# Shaping a minibinder for a Klebsiella LuxR family regulator

The target is a LuxR family transcriptional regulator from Klebsiella, or possibly one domain of it. Its site comprises a strand with neighboring helices and loops.

Target sequence: MLTERKLSPLILTGLEFIEKKLKDYPSGGKLFIYLPAIRLQTECYCHLTRLFNVVGVSPKAENMFLKKHLNLSDPINIIIKKLIYFRETHPYHDTRCEFCWFTSKIKPEERQLFYTLSISNNYRIAAGQLGISEKFFRRKVYSFTSRMNISNRRLFYWWISCLTRG

Starting binder, 87 residues: MIEIDAWKNDDGIKVFVKFDDDIVIVVVETEDIEDLRKLFKFAILVVKVFVDDDDDEKEEYIREIKRAFNKILDEIIRDRDRDRDRD

Here is the predicted structure of the unmutated complex.
């Protein structure tokens, strides 16, 4: 049933919207979260995996949000196979979402580089503050994004910016 | 029973779909009608895979999903036409 709240403005963030709609939803219930564009996601949803059986759903092959996820660009037989798998697995209460898991893959030597970049939002400035060359800095970022199969620089920036907002 | 809600803000459209108390699908903002189309096709797949074996009941859920999608699409088009006519 479509509510009488047609397409009127809603000032809630994505997380606030989800929490409001799920206030009375039973623990362990199945939750599919559609994540259309990474640059529109400034919040971490990892706490929802503690409450619900969460599956991330994306329109394109461009993200690593949640441990369980579906890419709607995949062939339909792959999507159905994953849905059947998710239907038959028990709810999990992993304390880490795919975003938190992603950040755990940052090596110790990379943490200072990425933290400095997240604050300065400028490779030249960040490299200068660390006393290293911009070339070396960019090489380290490229190595990380290649290792994590991240092709979009905006996705990388979004992920590291979440490290400083928490 | 199925519950479908939709809201719009400057960042796009938020959609909520709930099947009784067992399954929820939430859309976190999209501006792309094709994203909505993919979502509602996905919701139909969720009904087919997750909801009870009763074919008549599944068909009723699918009809409600299609009706809701078409209603949301019509509201988006009317908003675009209204904005264009004012310019």
């Amino acid at each position: 049933m479509l509510t009488e709240r047609k397409l009127s403005p809603l000032i809630l963030t994505g997380l606030e919207f989800i929490e409001k709609k799920l206030k009375d939803y039973p623990s362990g219930g199945k939750l599919f979260i559609y994540l259309p564009a990474i640059r529109l996601q400034t919040e971490c949803y990892c706490h929802l995996t503690r409450l619900f059986n969460v599956v991330g759903v994306s329109p394109k092959a461009e993200n690593m949000f949640l441990k369980k996820h579906l890419n709607l660009s995949d062939p339909i037989n792959i999507i159905i196979k994953k849905l059947i798998y998710f239907r038959e697995t028990h709810p999990y209460h992993d304390t880490r979402c795919e975003f938190c898991w992603f950040t755990s893959k940052i090596k110790p030597e990379e943490r200072q580089l990425f933290y400095t970049l997240s604050i300065s939002n400028n490779y030249r400035i960040a490299a200068g503050q660390l006393g290293i060359s911009e070339k070396f800095f960019r090489r380290k970022v490229y190595s990380f994004t290649s290792r994590m199969n991240i092709s979009n620089r905006r996705l990388f920036y979004w992920w590291i910016s979440c490290l400083t907002r928490g | 029973m199925i519950e479908i809600d939709a809201w719009k803000n400057d960042d796009g459209i938020k959609v909520f779909v709930k099947f009784d108390d067992d399954i929820v699908i939430v859309v976190v903002e999209t501006e792309d009608i094709e994203d909505l189309r993919k979502l509602f096709k996905f919701a139909i797949l969720v009904v087919k895979v997750f909801v009870d074996d009763d074919d008549d009941e599944k068909e009723e859920y699918i009809r409600e999903i299609k009706r809701a999608f078409n209603k949301i699409l019509d509201e988006i088009i009317r908003d675009r036409d209204r904005d264009r006519d004012r310019d």

The target strand runs from Lys30 to Tyr34, with one nearby helix carrying Phe17 and Lys21 and another Leu83 and Arg87. All substitutions are in the binder. Every structure here, like every gain, loss or tie, is a computational estimate rather than a measurement.

## Glutamine in place of Asp35

Asp35, in the binder's first helix, rests against target Tyr34 and hydrogen-bonds to it. What does a longer, uncharged side chain do?

The modelled interface holds level, and the starting design remains the current lead. Gln35 touches target Tyr34 and Pro59 and bonds to Tyr34 through its backbone, so the charge seems dispensable.

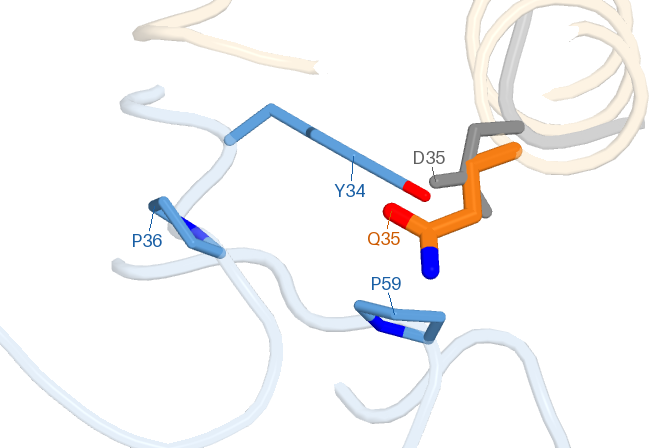
Glutamine (orange) in place of Asp35 (gray), with target Tyr34, Pro36 and Pro59 in blue. Only one of the repeated predictions is pictured each time, with dashes for its possible hydrogen bonds; the discussion ignores those that don't recur across predictions.

## Leucine in place of Lys14, glycine in place of Leu39, tyrosine in place of Phe50

Lys14, on the binder's second strand, contacts target Leu10, Leu12 and Phe17. In the first helix, Leu39 meets target Tyr34, and Phe50 meets target Lys30, Phe32, Leu83, Phe86 and Arg87. How does this candidate fare?

The modelled interface improves, and all three substitutions carry forward. Leu14 lies against hydrophobic target Phe17 and Ile18, Tyr50 hydrogen-bonds to the backbone of target Leu83, and Gly39 makes little contact. The binder shifts, with its Ile23 now pairing with the target strand. Better packing and the added hydroxyl may both help, but neither is tested alone.

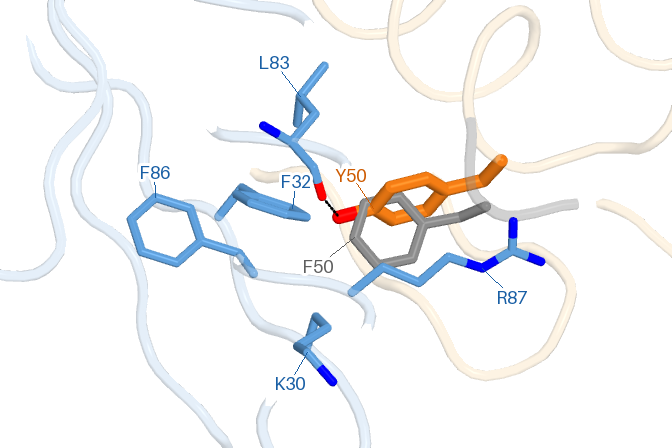
Tyrosine in place of Phe50, with target Phe32, Leu83 and Arg87.

## Glutamate in place of Trp7, alanine in place of Val27, aspartate in place of Glu75

The binder's first-strand Trp7 covers target Ser8, Leu10, Phe17 and Lys21. Third-strand Val27 contacts target Tyr34 and Leu35, and second-helix Glu75 touches target Leu7. What follows from shrinking all three?

The calculation disfavors this candidate. In a shifted pose, Glu7 only grazes target Lys21 and Asp75 loses contact, while Ala27 keeps the backbone bond to target Tyr34. Losing tryptophan's broad surface plausibly contributes.

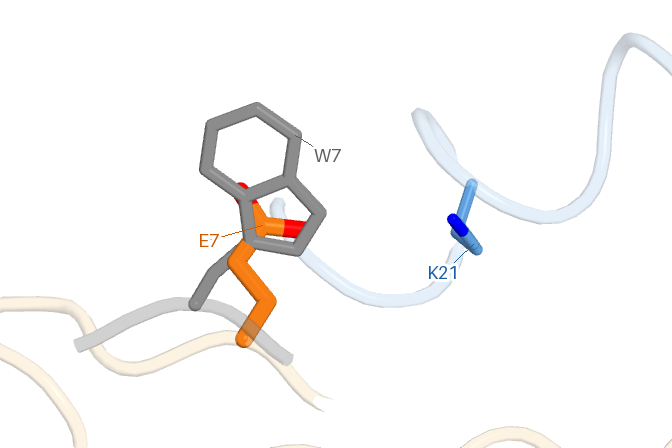
Glutamate in place of Trp7 near target Lys21, with the old binder overlaid on the new pose.

## Tryptophan in place of Lys18, phenylalanine in place of Ile23, valine in place of Glu29

On the binder's strands, Lys18 touches target Tyr25, and Glu29 has no lasting contact. Ile23 pairs with target Lys30 and Phe32 while nestling against Tyr25, Leu31 and Phe52. Does added hydrophobic surface matter?

The modelled interface is about as good as before, and the current lead stays. The binder moves, leaving Trp18 without a steady partner and Phe23 and Val29 scarcely engaged. The contacts do not explain the tie.

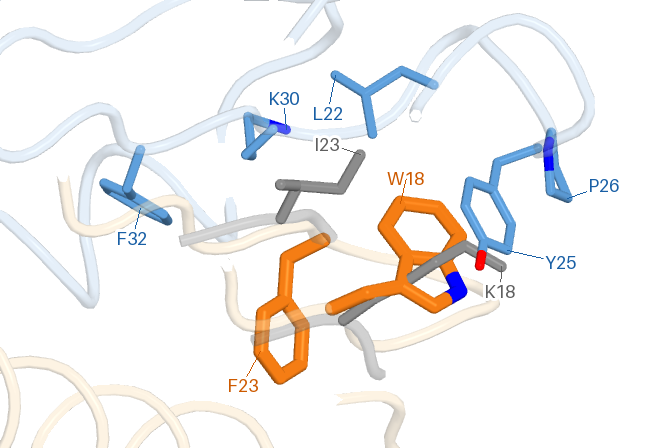
Phenylalanine in place of Ile23 and tryptophan in place of Lys18, old binder overlaid, with target Tyr25, Lys30 and Phe32.

## Tryptophan in place of Glu3, tyrosine in place of Asp5, leucine in place of Val49

On the binder's first strand, Glu3 brushes target Tyr25 and Asp5 forms a salt bridge with target Lys21. First-helix Val49 sits against target Ile80 and Leu83. How are larger residues received?

The modelled interface deteriorates sharply. Trp3 hardly engages, Tyr5 trades the salt bridge for packing against target Arg5 and Lys21, and Leu49 keeps valine's partners. The pose changes and binder Ile23 loses its strand pairing, a possible cause that cannot be assigned to one substitution.

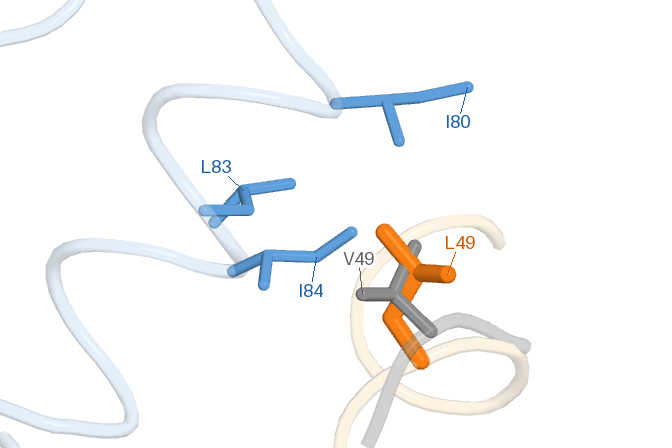
Leucine in place of Val49, with target Ile80, Leu83 and Ile84.

## Leucine in place of Val27, histidine in place of Lys38, leucine in place of Phe42

Binder Val27 pairs with target Tyr34. In the first helix, Lys38 skims the target, while Phe42 sits among target Phe32, Val57, Leu70, Leu72 and Leu83. What do these exchanges do?

They are strongly disfavored by the calculation. Leu42 reaches only target Val57, Leu27 loses the backbone bond, and His38 touches target Leu72. An underfilled hydrophobic pocket and weaker strand pairing are both likely contributors.

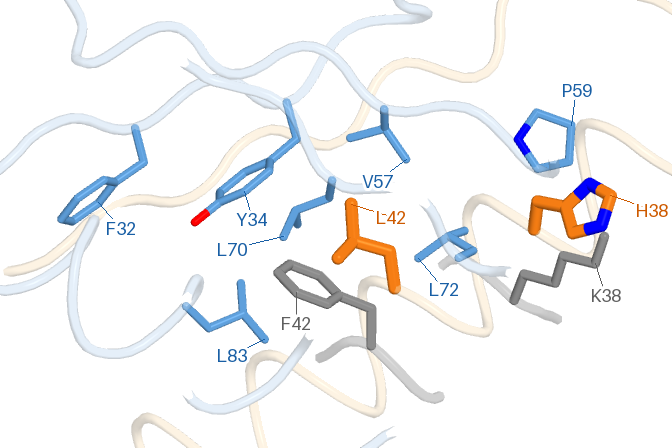
Leucine in place of Phe42 and histidine in place of Lys38, with target Phe32, Val57 and Leu72.

## Alanine in place of Ile25

Ile25, on the binder's third strand, touches target Ile18 and Leu31 and makes backbone bonds with target Phe32 and Tyr34. What happens when it is trimmed to a methyl group?

The modelled interface improves, and this candidate becomes the current lead. Ala25 retains the backbone bonds, binder Leu14 reaches target Lys21, and binder Asp22 gains a salt bridge with target Lys30. A smaller side chain may let the chains settle together more comfortably.

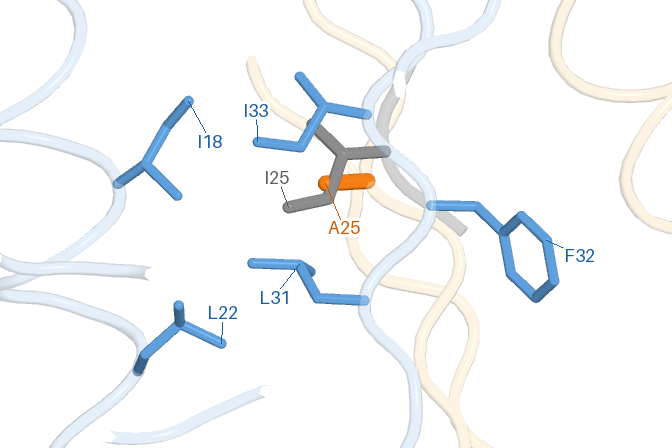
Alanine in place of Ile25, with target Ile18, Leu31 and Phe32.

## Phenylalanine in place of Asp11, glutamate in place of Asp22, valine in place of Tyr50

Asp11, in a binder loop, grazes target Leu10, and Asp22 bridges to target Lys30. Binder Tyr50 lies against target Lys30 and Phe32 and bonds to the backbones of target Leu83 and Arg87. Where does this combination lead?

The modelled interface deteriorates greatly. In an altered pose, Phe11 finds target Arg39, Arg165 and Gly166, Glu22 bridges to target Arg87, and Val50 touches only Arg87. The new contacts probably cannot repay the lost ring and hydrogen bonds.

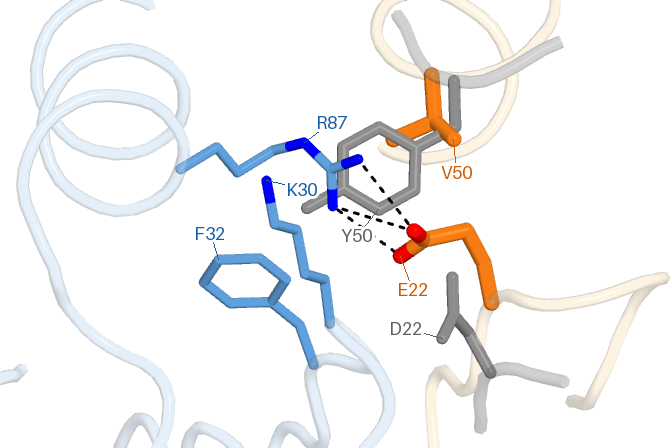
Valine in place of Tyr50 and glutamate in place of Asp22, old binder overlaid, with target Lys30, Phe32 and Arg87.

## Tyrosine in place of Glu3, glutamate in place of Ala25, valine in place of Leu45

Binder Glu3 brushes target Tyr25, Ala25 pairs with the target strand, and first-helix Leu45 meets target Ile76 and Leu83. How does the calculation respond?

It disfavors the candidate heavily and finds no reliable placement for the binder. Burying Glu25's charge among hydrophobic residues is a plausible cause, although shortening Leu45 may also matter.

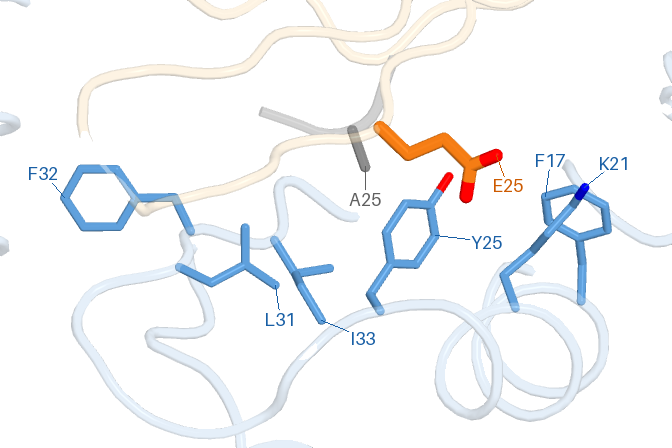
Glutamate in place of Ala25, with target Leu31, Phe32 and Ile33.

## Glutamate in place of Gly12, isoleucine in place of Phe16, glutamine in place of Lys18

Along the binder's second strand, Gly12 has no stable partner, Phe16 touches target Ile18, Lys21, Leu22 and Tyr25, and Lys18 meets target Tyr25 and Pro26. What comes of resurfacing this strand?

The calculation favors the candidate, making it the current lead. Glu12 lightly touches target Leu12 and Arg39, Ile16 keeps phenylalanine's partners except target Ile18, and Gln18 keeps lysine's. Binder Ile23 and Val46 gain packing against target Leu22 and Phe32, respectively, suggesting a better overall fit.

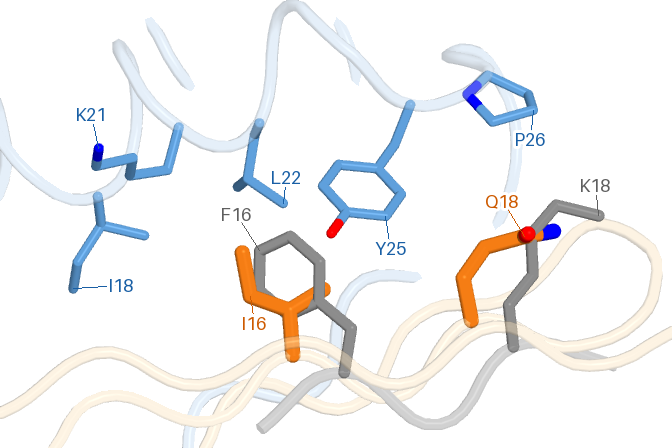
Isoleucine in place of Phe16 and glutamine in place of Lys18, with target Lys21, Leu22 and Tyr25.

## Tyrosine in place of Val24, glutamate in place of Val49, histidine in place of Lys71

The binder's third-strand Val24 contacts target Phe32, Val49 meets target Ile80 and Leu83, and second-helix Lys71 touches target Leu2. What is the combined effect?

The modelled interface deteriorates markedly. Tyr24 reaches target Tyr34, which binder Asp35 releases, and His71 disengages. Glu49 keeps valine's hydrophobic neighbors, probably poor company for a charge, though Tyr24's bulk may share the blame.

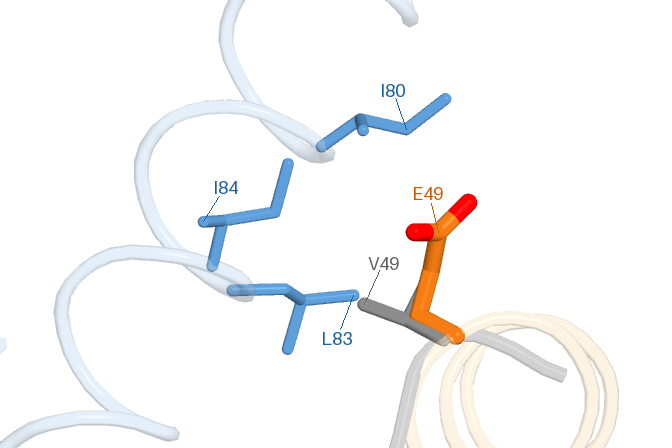
Glutamate in place of Val49, with target Ile80, Leu83 and Ile84.

## Phenylalanine in place of Glu12, tyrosine in place of Leu14, isoleucine in place of Val26

Binder Glu12 skims target Leu12 and Arg39, Leu14 rests on target Phe17, Ile18 and Lys21, and Val26 touches target Tyr34. How does extra bulk fare here?

It is disfavored by the calculation. Phe12 meets target Leu10, Tyr14 exchanges target Lys21 for Gly14, and Ile26 stays on target Tyr34. These contacts offer no clear explanation.

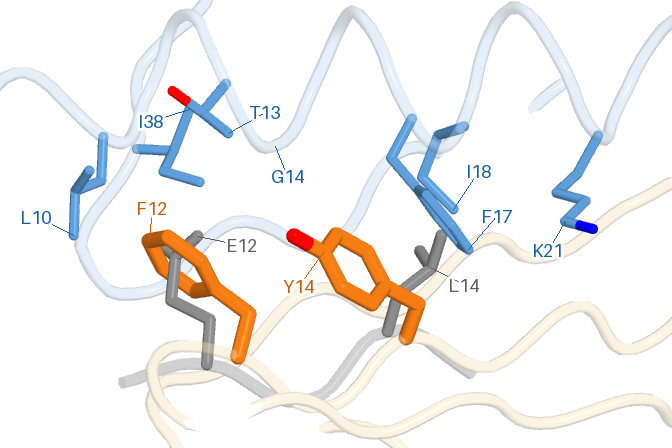
Tyrosine in place of Leu14 and phenylalanine in place of Glu12, with target Leu10, Gly14 and Phe17.

## Alanine in place of Leu14, phenylalanine in place of Leu73, asparagine in place of Arg78

Binder Leu14 contacts target Phe17, Ile18 and Lys21, whereas second-helix Leu73 and Arg78 lack steady target partners. Does this set change anything?

The calculation is essentially indifferent, and the current lead stands. Ala14 touches target Gly14, Phe17 and Ile18, while Phe73 and Asn78 stay uninvolved. A new salt bridge from binder Asp5 to target Lys21 may offset the smaller side chain.

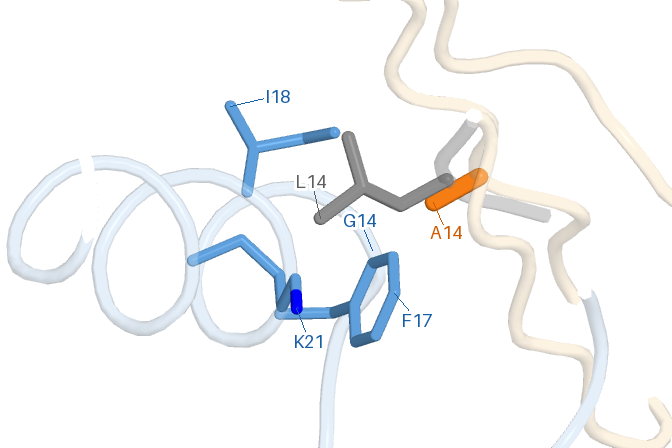
Alanine in place of Leu14, with target Gly14, Phe17, Ile18 and Lys21.

## Histidine in place of Phe42

Binder Phe42 occupies the pocket formed by target Phe32, Val57, Leu70, Leu72 and Leu83. How does a different aromatic ring compare?

The modelled interface deteriorates severely, leaving no dependable pose. Histidine is probably too small and polar for this hydrophobic pocket.

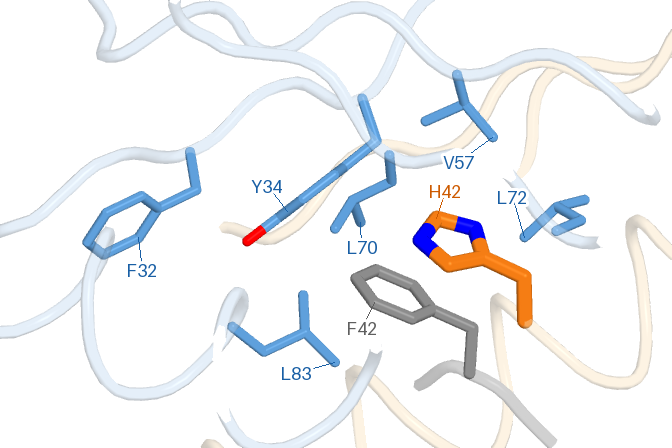
Histidine in place of Phe42, with target Phe32, Val57, Leu70, Leu72 and Leu83.

## Tyrosine in place of Glu3

Binder Glu3 makes glancing contact with target Met1 and Tyr25. What does tyrosine do on its own?

The modelled interface is little changed, and the substitution is not kept. Tyr3 merely brushes target Tyr25, suggesting that the earlier candidate containing it suffered from Glu25, Val45 or both.

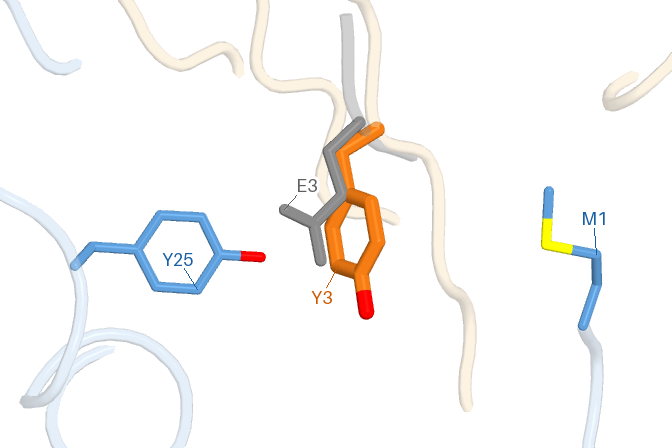
Tyrosine in place of Glu3, with target Met1 and Tyr25.

## The resulting design

The best design is predicted to be far better than the start, with a confidently modelled interface. It carries Glu12, Leu14, Ile16, Gln18, Ala25, Gly39 and Tyr50.

Final sequence: MIEIDAWKNDDEILVIVQFDDDIVAVVVETEDIEDLRKGFKFAILVVKVYVDDDDDEKEEYIREIKRAFNKILDEIIRDRDRDRDRD

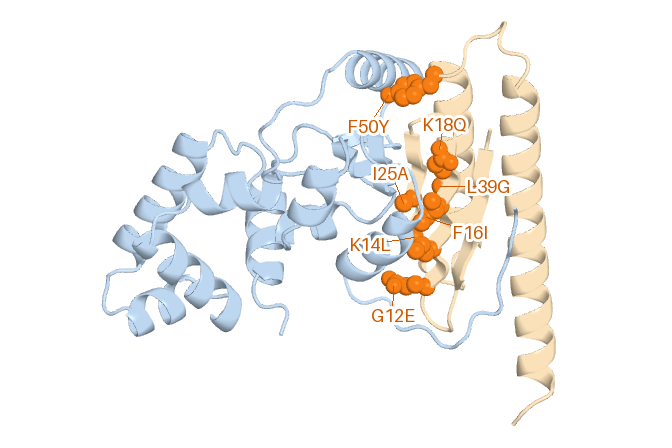
The final complex, target pale blue and binder pale orange, with side chains that differ from the start as orange spheres.

The predictions favor a binder whose positions 23, 25 and 27 pair backbones with the target strand, with small alanine at 25. They also favor phenylalanine at binder position 42, filling the pocket beside target Phe32. Both side-chain preferences rest on single substitutions.

Combined substitutions more tentatively support binder Tyr50 for packing and hydrogen bonding, Trp7 for broad coverage, and aliphatic Leu45 and Val49 against the helix bearing target Leu83. Facing the other target helix, isoleucine suits binder position 16, and leucine or alanine suits 14. The calculations argue against histidine at 42 and, less certainly, against leucine at 42 or 49, negative charge at 25 or 49, and removing the rings at 7 or 50.